# Shaping a nanobody interface against a DUF3791 domain-containing protein

The target, a DUF3791 domain-containing protein from the FCB group: MTYEQLDFTTYCIGLLACRLGMNQRDVYDKLKESSILDDYIVKAYEVLHTFSSDYIADDLLGYMKEKGVIE

The starting nanobody: DVQLVESGGGSVQAGGSLRLSCAASGKTGSIYHFGWFRQAPGKEREGVAAGNTYNGATYYADSVKGRFTVSLDNAENTVYLQMNSLKPEDTALYYCAALFLVRVGGRLVSFDPYWGQGTQVTVSS

Predicted complex (target, then binder):
């Protein structure tokens, strides 16, 4: 994981924590256990990081719902 | 190996229209995310438009909202960008990008990002 990927991952966790009303550790755990963090967020950095925070948050929430990580 | 090839760029006068295409070739899984990006000389690359295949949501940068439309032809594995009401500020090298789902035995194992080489769009006043 590069510095840019780590920074983006931390940013995404913050966005989701705000949207879900969860602490960042719990968000990290959900993303890690579902493999969304390693298989999606880290790998999608080059594509996703250039979009708005609202788009990124909506995309991640939608994907988490699709994978059954949240309701 | 997957290749993305952009086409449809060119020169047009302000107020004109262009349609960019991005054809994916080679063996791969399904397109999961697709997007268009642009870079003007001396500027950083910016995301212009994007879409996904899991819920159909789209994104547009504020500078192009209402003028540009992104779409995907699943049957041809081709991403499009319709650009209307073009302005000189839209002059840039336009890139497509795509994230592909890779599945083994029905299980998701990878997303792989691919970029095209770019197609030039020049809008004169």
């Amino acid at each position: 994981m590069t510095y840019e990927q780590l920074d983006f991952t931390t940013y995404c966790i913050g966005l989701l924590a705000c949207r879900l009303g969860m602490n960042q550790r719990d968000v990290y755990d959900k993303l890690k256990e579902s493999s969304i963090l390693d298989d999606y967020i880290v790998k999608a950095y080059e594509v996703l990081h250039t979009f708005s925070s609202d788009y990124i948050a909506d995309d991640l929430l939608g994907y988490m719902k699709e994978k059954g990580v949240i309701e | 190996d997957v290749q993305l090839v952009e086409s449809g760029g060119g020169s047009v006068q302000a107020g004109g229209s262009l349609r960019l295409s991005c054809a994916a070739s080679g063996k791969t899984g399904s397109i999961y995310h697709f997007g268009w990006f642009r870079q003007a000389p001396g500027k950083e690359r910016e995301g212009v438009a994007a879409g996904n295949t899991y819920n159909g949501a789209t994104y547009y940068a504020d500078s192009v909202k209402g003028r540009f439309t992104v779409s995907l032809d699943n049957a041809e594995n081709t991403v499009y960008l319709q650009m209307n009401s073009l302005k000189p500020e839209d002059t840039a090298l336009y890139y497509c990008a795509a994230l592909f789902l890779v599945r083994v035995g029905g299980r998701l194992v990878s997303f792989d990002p691919y970029w095209g080489q770019g197609t030039q769009v020049t809008v004169s006043s």

The site is mostly helical. It offers aromatic surfaces (target Y40, Y55 and Y63), aliphatic ones (target A44, V47 and L48) and many charges (target D39, K43, E46, D58, D59 and E66), along with a loop carrying target T50, F51 and S52.

Both chains are numbered sequentially, with no antibody scheme, and residues not marked as the target's belong to the binder. All structures and outcomes here are computed predictions, untested by experiment. Each step is compared with the reference, the best design up to that point.

## 1. Y32->W/S110->T

With Y32->W in CDR1 and S110->T in CDR3, predicted affinity increases, and the variant becomes the reference. The starting nanobody cannot be placed reliably on the target. Now W32 lies against target Y40 and Y63, while T110 grazes target K43. The broad indole ring plausibly provides an aromatic anchor, although neither substitution is tested alone.

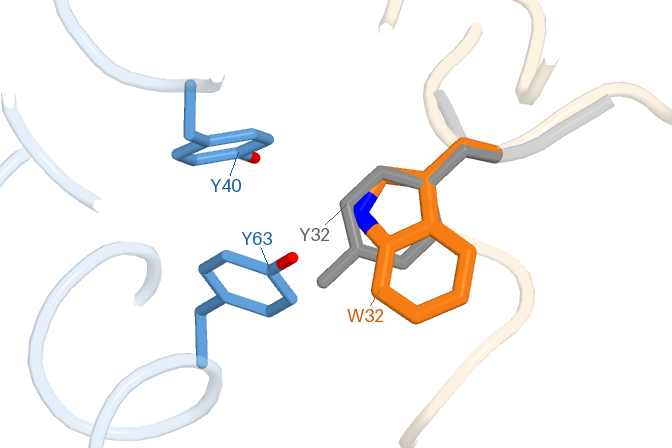
Y32->W beside target Y40 and Y63, with the old side chain gray, the new one orange and target residues blue. Each close-up shows one of several predicted models, with close polar atoms joined by dashes; the text goes by what most predictions agree on, which may be fewer bonds.

## 2. H33->T

The CDR1 substitution H33->T is predicted to bind much better and is carried forward. Histidine contacts target V47, L48 and Y55 and hydrogen-bonds to that tyrosine; threonine keeps only the hydrogen bond.

Elsewhere, A57 and the N52 backbone engage target Y55, and T110 bonds to the backbone of target D39, while the G47 backbone releases target T50. The smaller side chain may let the surrounding loops settle more favorably.

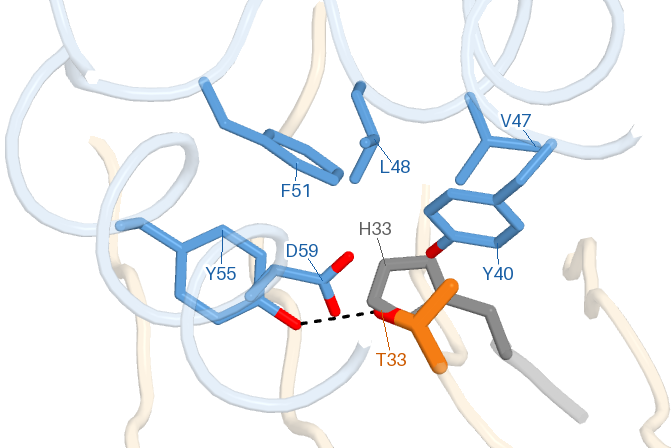
H33->T among target Y40, V47, L48, F51, Y55 and D59.

## 3. Y59->R/L101->S/L108->Y/F111->E

This variant underperforms badly in silico and has no dependable binding geometry. In the reference, Y59 of CDR2 covers target F51, S52 and Y55. In CDR3, L101 meets target Y63, L108 meets target E66 and K67, and F111 brushes target K43. Exchanging two aromatic rings for charges may be costly, but the four effects cannot be separated.

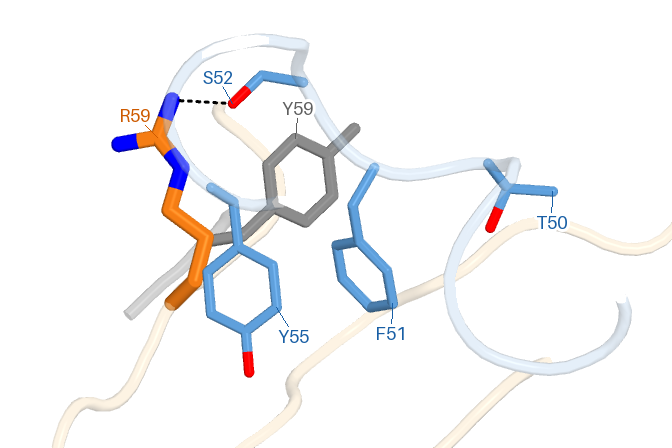
Y59->R with target T50, F51, S52 and Y55.

## 4. L101->P

Predicted affinity decreases sharply with L101->P in CDR3. Leucine rests on target Y63, whereas proline makes no lasting contact. W32 also loses its hydrogen bonds to target Y40 and D59, and new bonds from G47 and Y54 do not compensate. Proline restricts the backbone and lacks an amide hydrogen, so a change in loop shape may explain this wider disturbance.

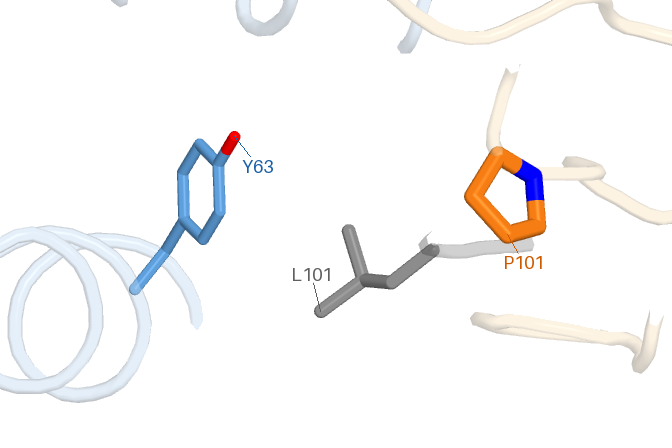
L101->P next to target Y63.

## 5. L99->Y/L101->V/L108->F/P113->F

These CDR3 substitutions give a design that is far inferior by the score. Locally they look reasonable. Position 99 trades target A44 for a hydrogen bond to target Y63, V101 and F108 both touch that tyrosine, and position 113 extends from target V47 to target K43 and A44.

However, the N52 backbone loses its bond to target Y55, and T110 lets go of target D39 and Y40. The added bulk may make its own contacts at the expense of others.

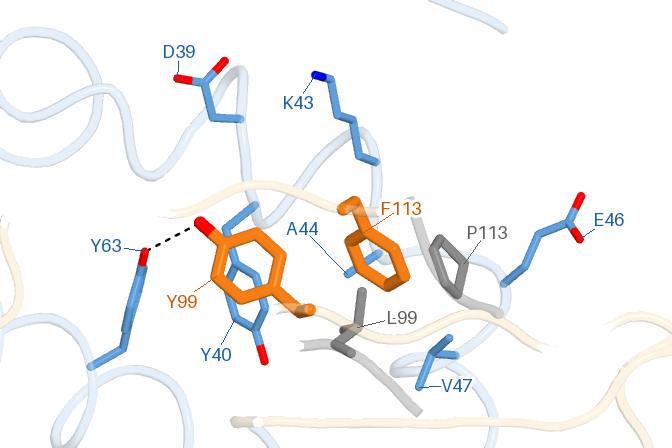
L99->Y and P113->F with target Y40, K43, A44, V47 and Y63.

## 6. T33->M/L108->H

By the model, T33->M/L108->H is less likely to bind. Methionine spreads over target V47, L48, F51 and Y55 but lacks threonine's hydrogen bond, and H108 gives up leucine's contacts with target E66 and K67. The nanobody shifts: F37 and Y54 gain contacts, while W32 loses its bonds to target Y40 and D59. Covering more hydrophobic surface at one position need not improve the whole fit.

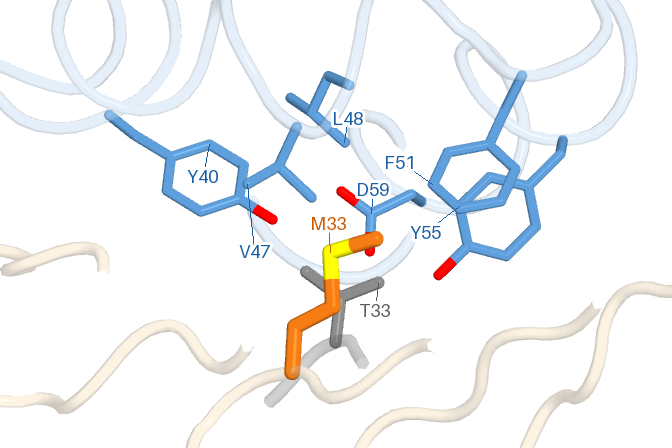
T33->M among target V47, L48, F51 and Y55.

## 7. T33->V/G35->D/Y59->M/L108->A

This combination is predicted to bind far worse, and its placement becomes uncertain. Valine lacks the hydroxyl that T33 offers target Y55, and aspartate puts a charge where G35 of CDR1 skims target F51. Methionine replaces the ring lying across target F51, S52 and Y55, and alanine shortens the side chain reaching target E66 and K67. Any of these could contribute.

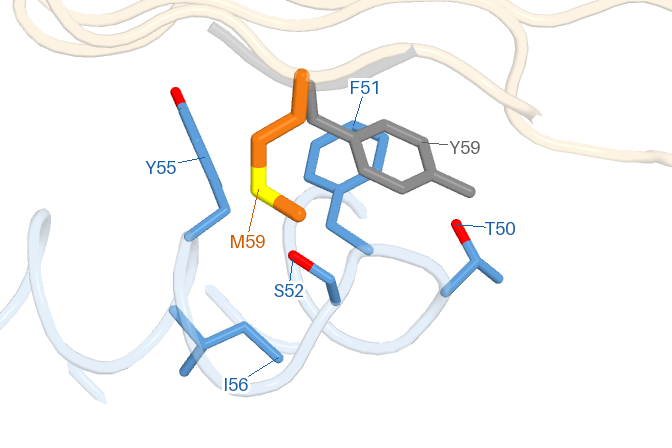
Y59->M, overlaid on the reference pose, with target T50, F51, S52, Y55 and I56.

## 8. P113->S

On its own, P113->S strongly underperforms the reference in silico. Proline sits against target V47, while serine only skims target K43 and V47. Other CDR3 contacts rearrange: F111 gains target Y40 and Y63, but L108 leaves target E66 and T110 loses its bond to target D39. In this reference, proline may help hold the loop in shape.

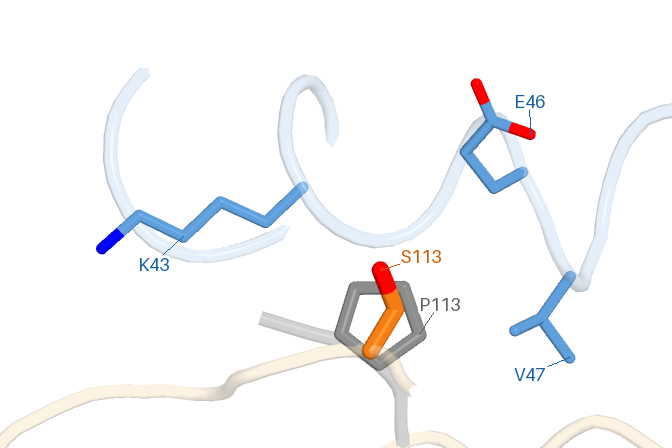
P113->S near target K43, E46 and V47.

## 9. L108->I/T110->G

Predicted affinity decreases steeply with L108->I/T110->G, and no reliable complex emerges. In the reference, T110 hydrogen-bonds to the backbone of target D39 and contacts target Y40 and Y63. Glycine removes that side chain and may loosen CDR3. Isoleucine also moves the branch point of the residue facing target E66 and K67, so the cause may be shared.

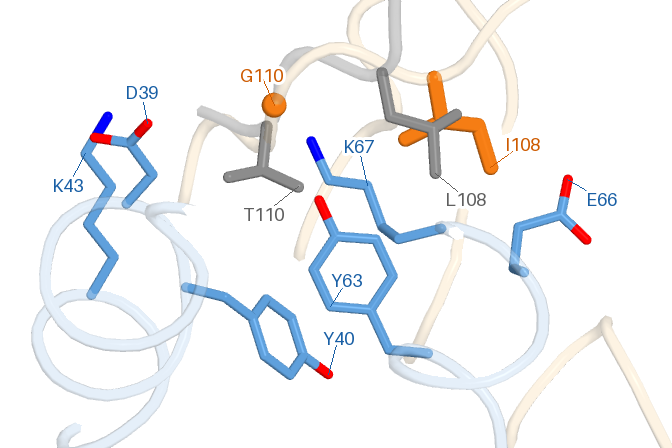
L108->I and T110->G with target D39, Y40, K43, Y63, E66 and K67.

## 10. T33->I/T58->L

The model finds T33->I/T58->L much less likely to bind and cannot settle on a placement. Two hydroxyls disappear: that of T33, which bonds to target Y55, and that of T58, a CDR2 residue only marginally touching the same tyrosine. This step does not tell us which substitution matters more.

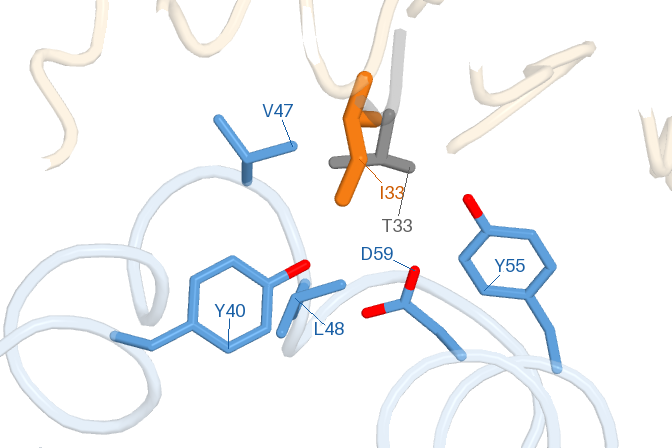
T33->I with target Y40, V47, L48, Y55 and D59.

## 11. F34->M

F34->M in CDR1 is superior by the score and joins the reference. Both side chains have only glancing contact with target Y55, so the benefit is probably indirect, perhaps through a small adjustment of the neighboring loops. T33 now touches target D59, and N52 both hydrogen-bonds to that aspartate and leans on target Y55. T110 loses its bond to target D39.

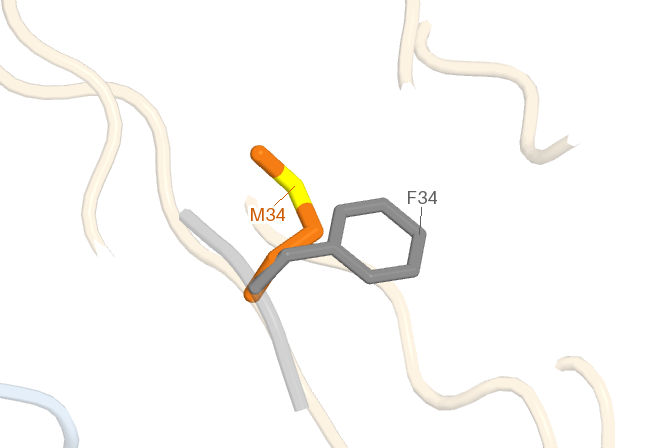
F34->M, with no target residue near enough to be drawn.

## 12. Y54->H/P113->A

This pair is predicted to bind much worse. In CDR2, H54 keeps tyrosine's contact with target G62 and adds a hydrogen bond to the backbone of target D58. A113 only brushes target K43 and V47, where proline fits closely. T33 also loses target D59, and N52 no longer leans on target Y55. These losses may outweigh the new bond.

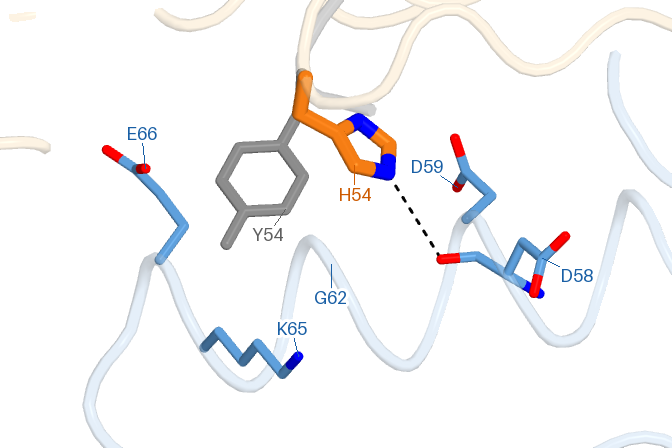
Y54->H with target D58, D59, G62, K65 and E66.

## 13. T33->N/M34->W/A50->I/G51->V

Enlarging these four CDR1 and CDR2 residues leaves the design far inferior by the score. N33 adds a hydrogen bond to target Y40, and I50 retains alanine's contacts with target F51 and Y55. Against that, V51 loses glycine's backbone bond to target Y55, A57 leaves the same ring, and W34 has no persistent contact. Crowding within the binder is a plausible cause.

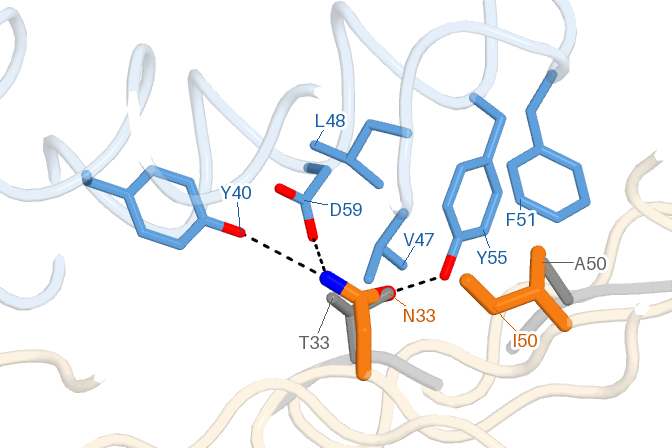
T33->N and A50->I among target Y40, V47, L48, F51, Y55 and D59.

## 14. T33->I/Y54->H/A57->L/F100->Y

This set outperforms the reference in silico, and all four substitutions are kept. I33 exchanges hydrogen bonds to target Y55 and D59 for nonpolar contact with target V47. In CDR2, L57 extends alanine's reach from target Y55 to target D58 and D59, while position 54 leaves target G62 to graze target E66. Neither ring at CDR3 position 100 engages the target consistently.

The framework gains hydrogen bonds, from E44 to target H49 and from the G47 backbone to target T50, as G51 and N52 lose backbone bonds to target Y55. I33 and H54 each appear in an earlier losing pair, so a poor combination need not rule out its members.

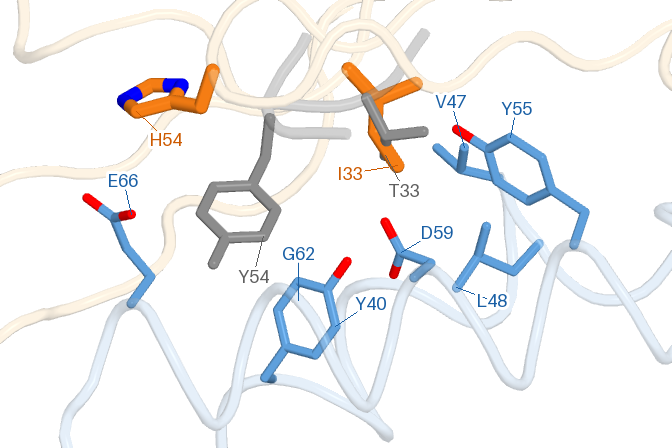
T33->I and Y54->H with target V47, Y55, D59, G62 and E66.

## 15. N52->I/Y59->L/L101->Y/L108->P

Predicted affinity decreases greatly here, leaving no trustworthy arrangement of the complex. L59 cannot reproduce tyrosine's bond to the backbone of target T50 or its flat face against target F51, S52 and Y55. I52 removes a polar group near target Y55 and D59, Y101 adds bulk by target Y63, and proline may disrupt the backbone bond from position 108 to target K67. Their individual costs are unknown.

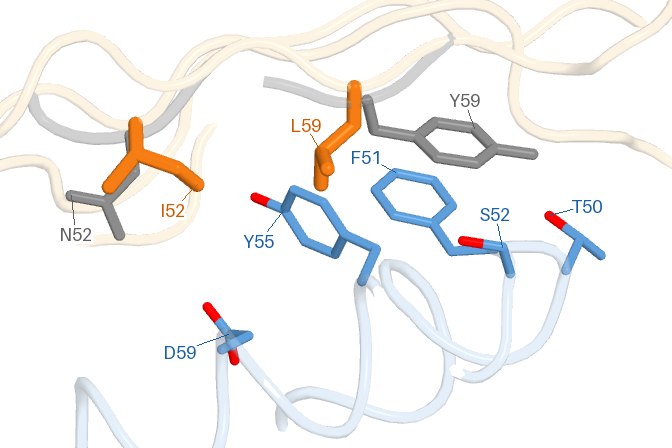
Y59->L and N52->I, overlaid on the reference pose, with target T50, F51, S52, Y55 and D59.

## 16. L101->S/L108->F/P113->A

By the model, this CDR3 variant is more likely to bind, and it becomes the reference. Yet S101 loses target Y63, F108 loses the backbone bond to target K67, and A113 retains only a light touch on target V47. The one gain is a hydrogen bond from N52 to target Y55.

The contacts do not readily explain this result. Perhaps the interface formed in step 14 depends less on these CDR3 positions.

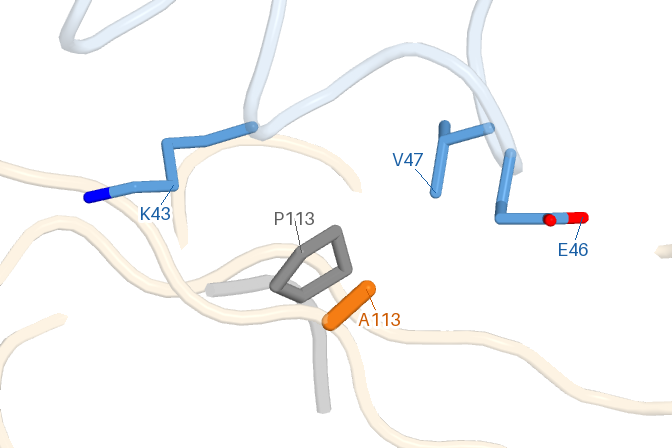
P113->A near target K43, E46 and V47.

## 17. L57->Y

The single substitution L57->Y is predicted to bind far worse. Leucine lies along target Y55, D58 and D59, while tyrosine holds none of them. I33 also switches from target V47 to target F51. A long, rigid ring apparently fits this stretch of helix less well than an aliphatic side chain.

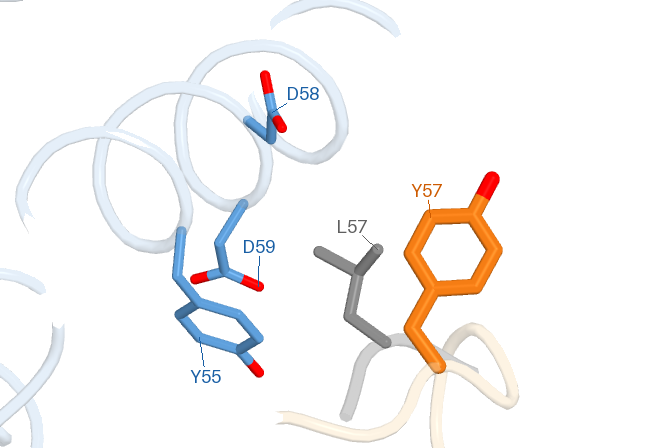
L57->Y beside target Y55, D58 and D59.

## 18. V109->T

Predicted affinity is essentially unchanged by V109->T in CDR3, so the reference keeps valine. Both residues just reach target D39, and F108 picks up a contact with that aspartate. The two side chains have similar shapes, and the added hydroxyl seems to matter little at this peripheral position.

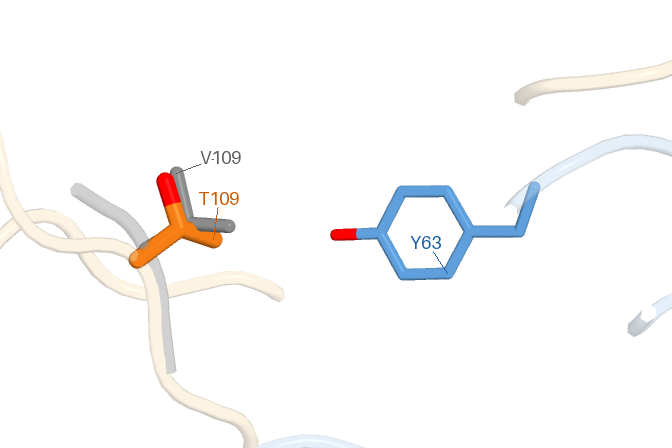
V109->T with target Y63.

## 19. W32->H/I33->L/H54->Y/L99->V

This variant underperforms by a wide margin in silico and is set aside. H32 keeps the hydrogen bond to target Y40 but lacks tryptophan's reach to target Y63. L33 moves from target V47 to target F51 and Y55. Y54 touches target Y63 and E66 without histidine's hydrogen bond to the glutamate, while V99 keeps target A44 and adds target V47. The smaller ring at 32 and the missing bond at 54 are reasonable suspects, though neither is isolated.

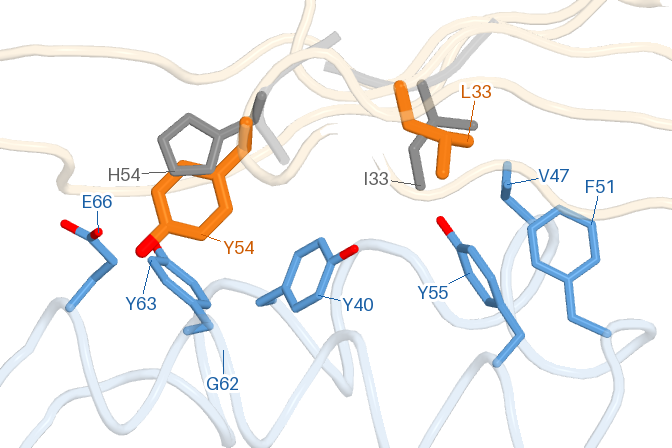
I33->L and H54->Y with target V47, F51, Y55, Y63 and E66.

## The resulting design and what this target wants

The best design overall comes from step 16: DVQLVESGGGSVQAGGSLRLSCAASGKTGSIWIMGWFRQAPGKEREGVAAGNTHNGLTYYADSVKGRFTVSLDNAENTVYLQMNSLKPEDTALYYCAALYSVRVGGRFVTFDAYWGQGTQVTVSS

It carries Y32->W/H33->I/F34->M/Y54->H/A57->L/F100->Y/L101->S/L108->F/S110->T/P113->A. It is predicted to bind far better than the start, with a confidently modelled interface.

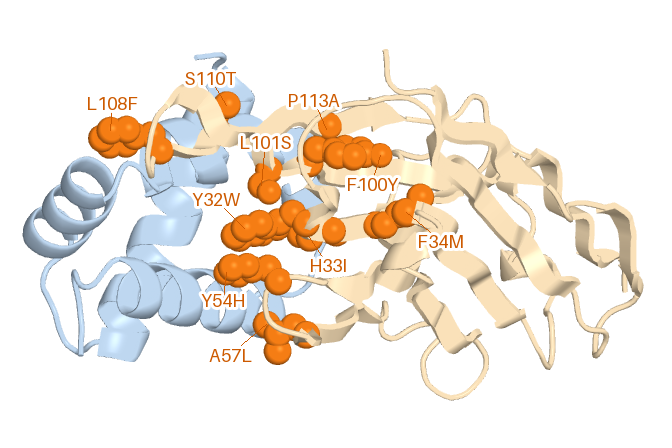
The whole final complex, with the target pale blue, the binder pale orange and side chains that differ from the start as orange spheres.

The predictions favor aromatic side chains against the target's own rings: W32 and F111 at target Y40 and Y63, and Y59 across target F51, S52 and Y55. Every variant replacing Y59 loses its reliable placement, although each also carries other substitutions. Aliphatic residues fill in around these rings, with I33 at target V47, A50 at target F51, L99 at target A44 and L57 along target Y55, D58 and D59. Methionine at 34 appears to help indirectly.

Polar partners complete the modelled interface. N52 hydrogen-bonds to target Y55 and D59, N55 to target D59, and H54 to target E66. The framework contributes too: R45 forms a salt bridge with target E46, W115 rests on the same glutamate, F37 meets target V47 and F51, and the G47 backbone bonds to target T50.

In the backgrounds tested, the predictions disfavor tyrosine at 57, histidine at 33, proline at 101 and serine at 113, as well as enlarging 33, 34, 50 and 51 together. Above all, they favor side chains that fit with their neighbors, since extra contacts at one position often come with losses elsewhere.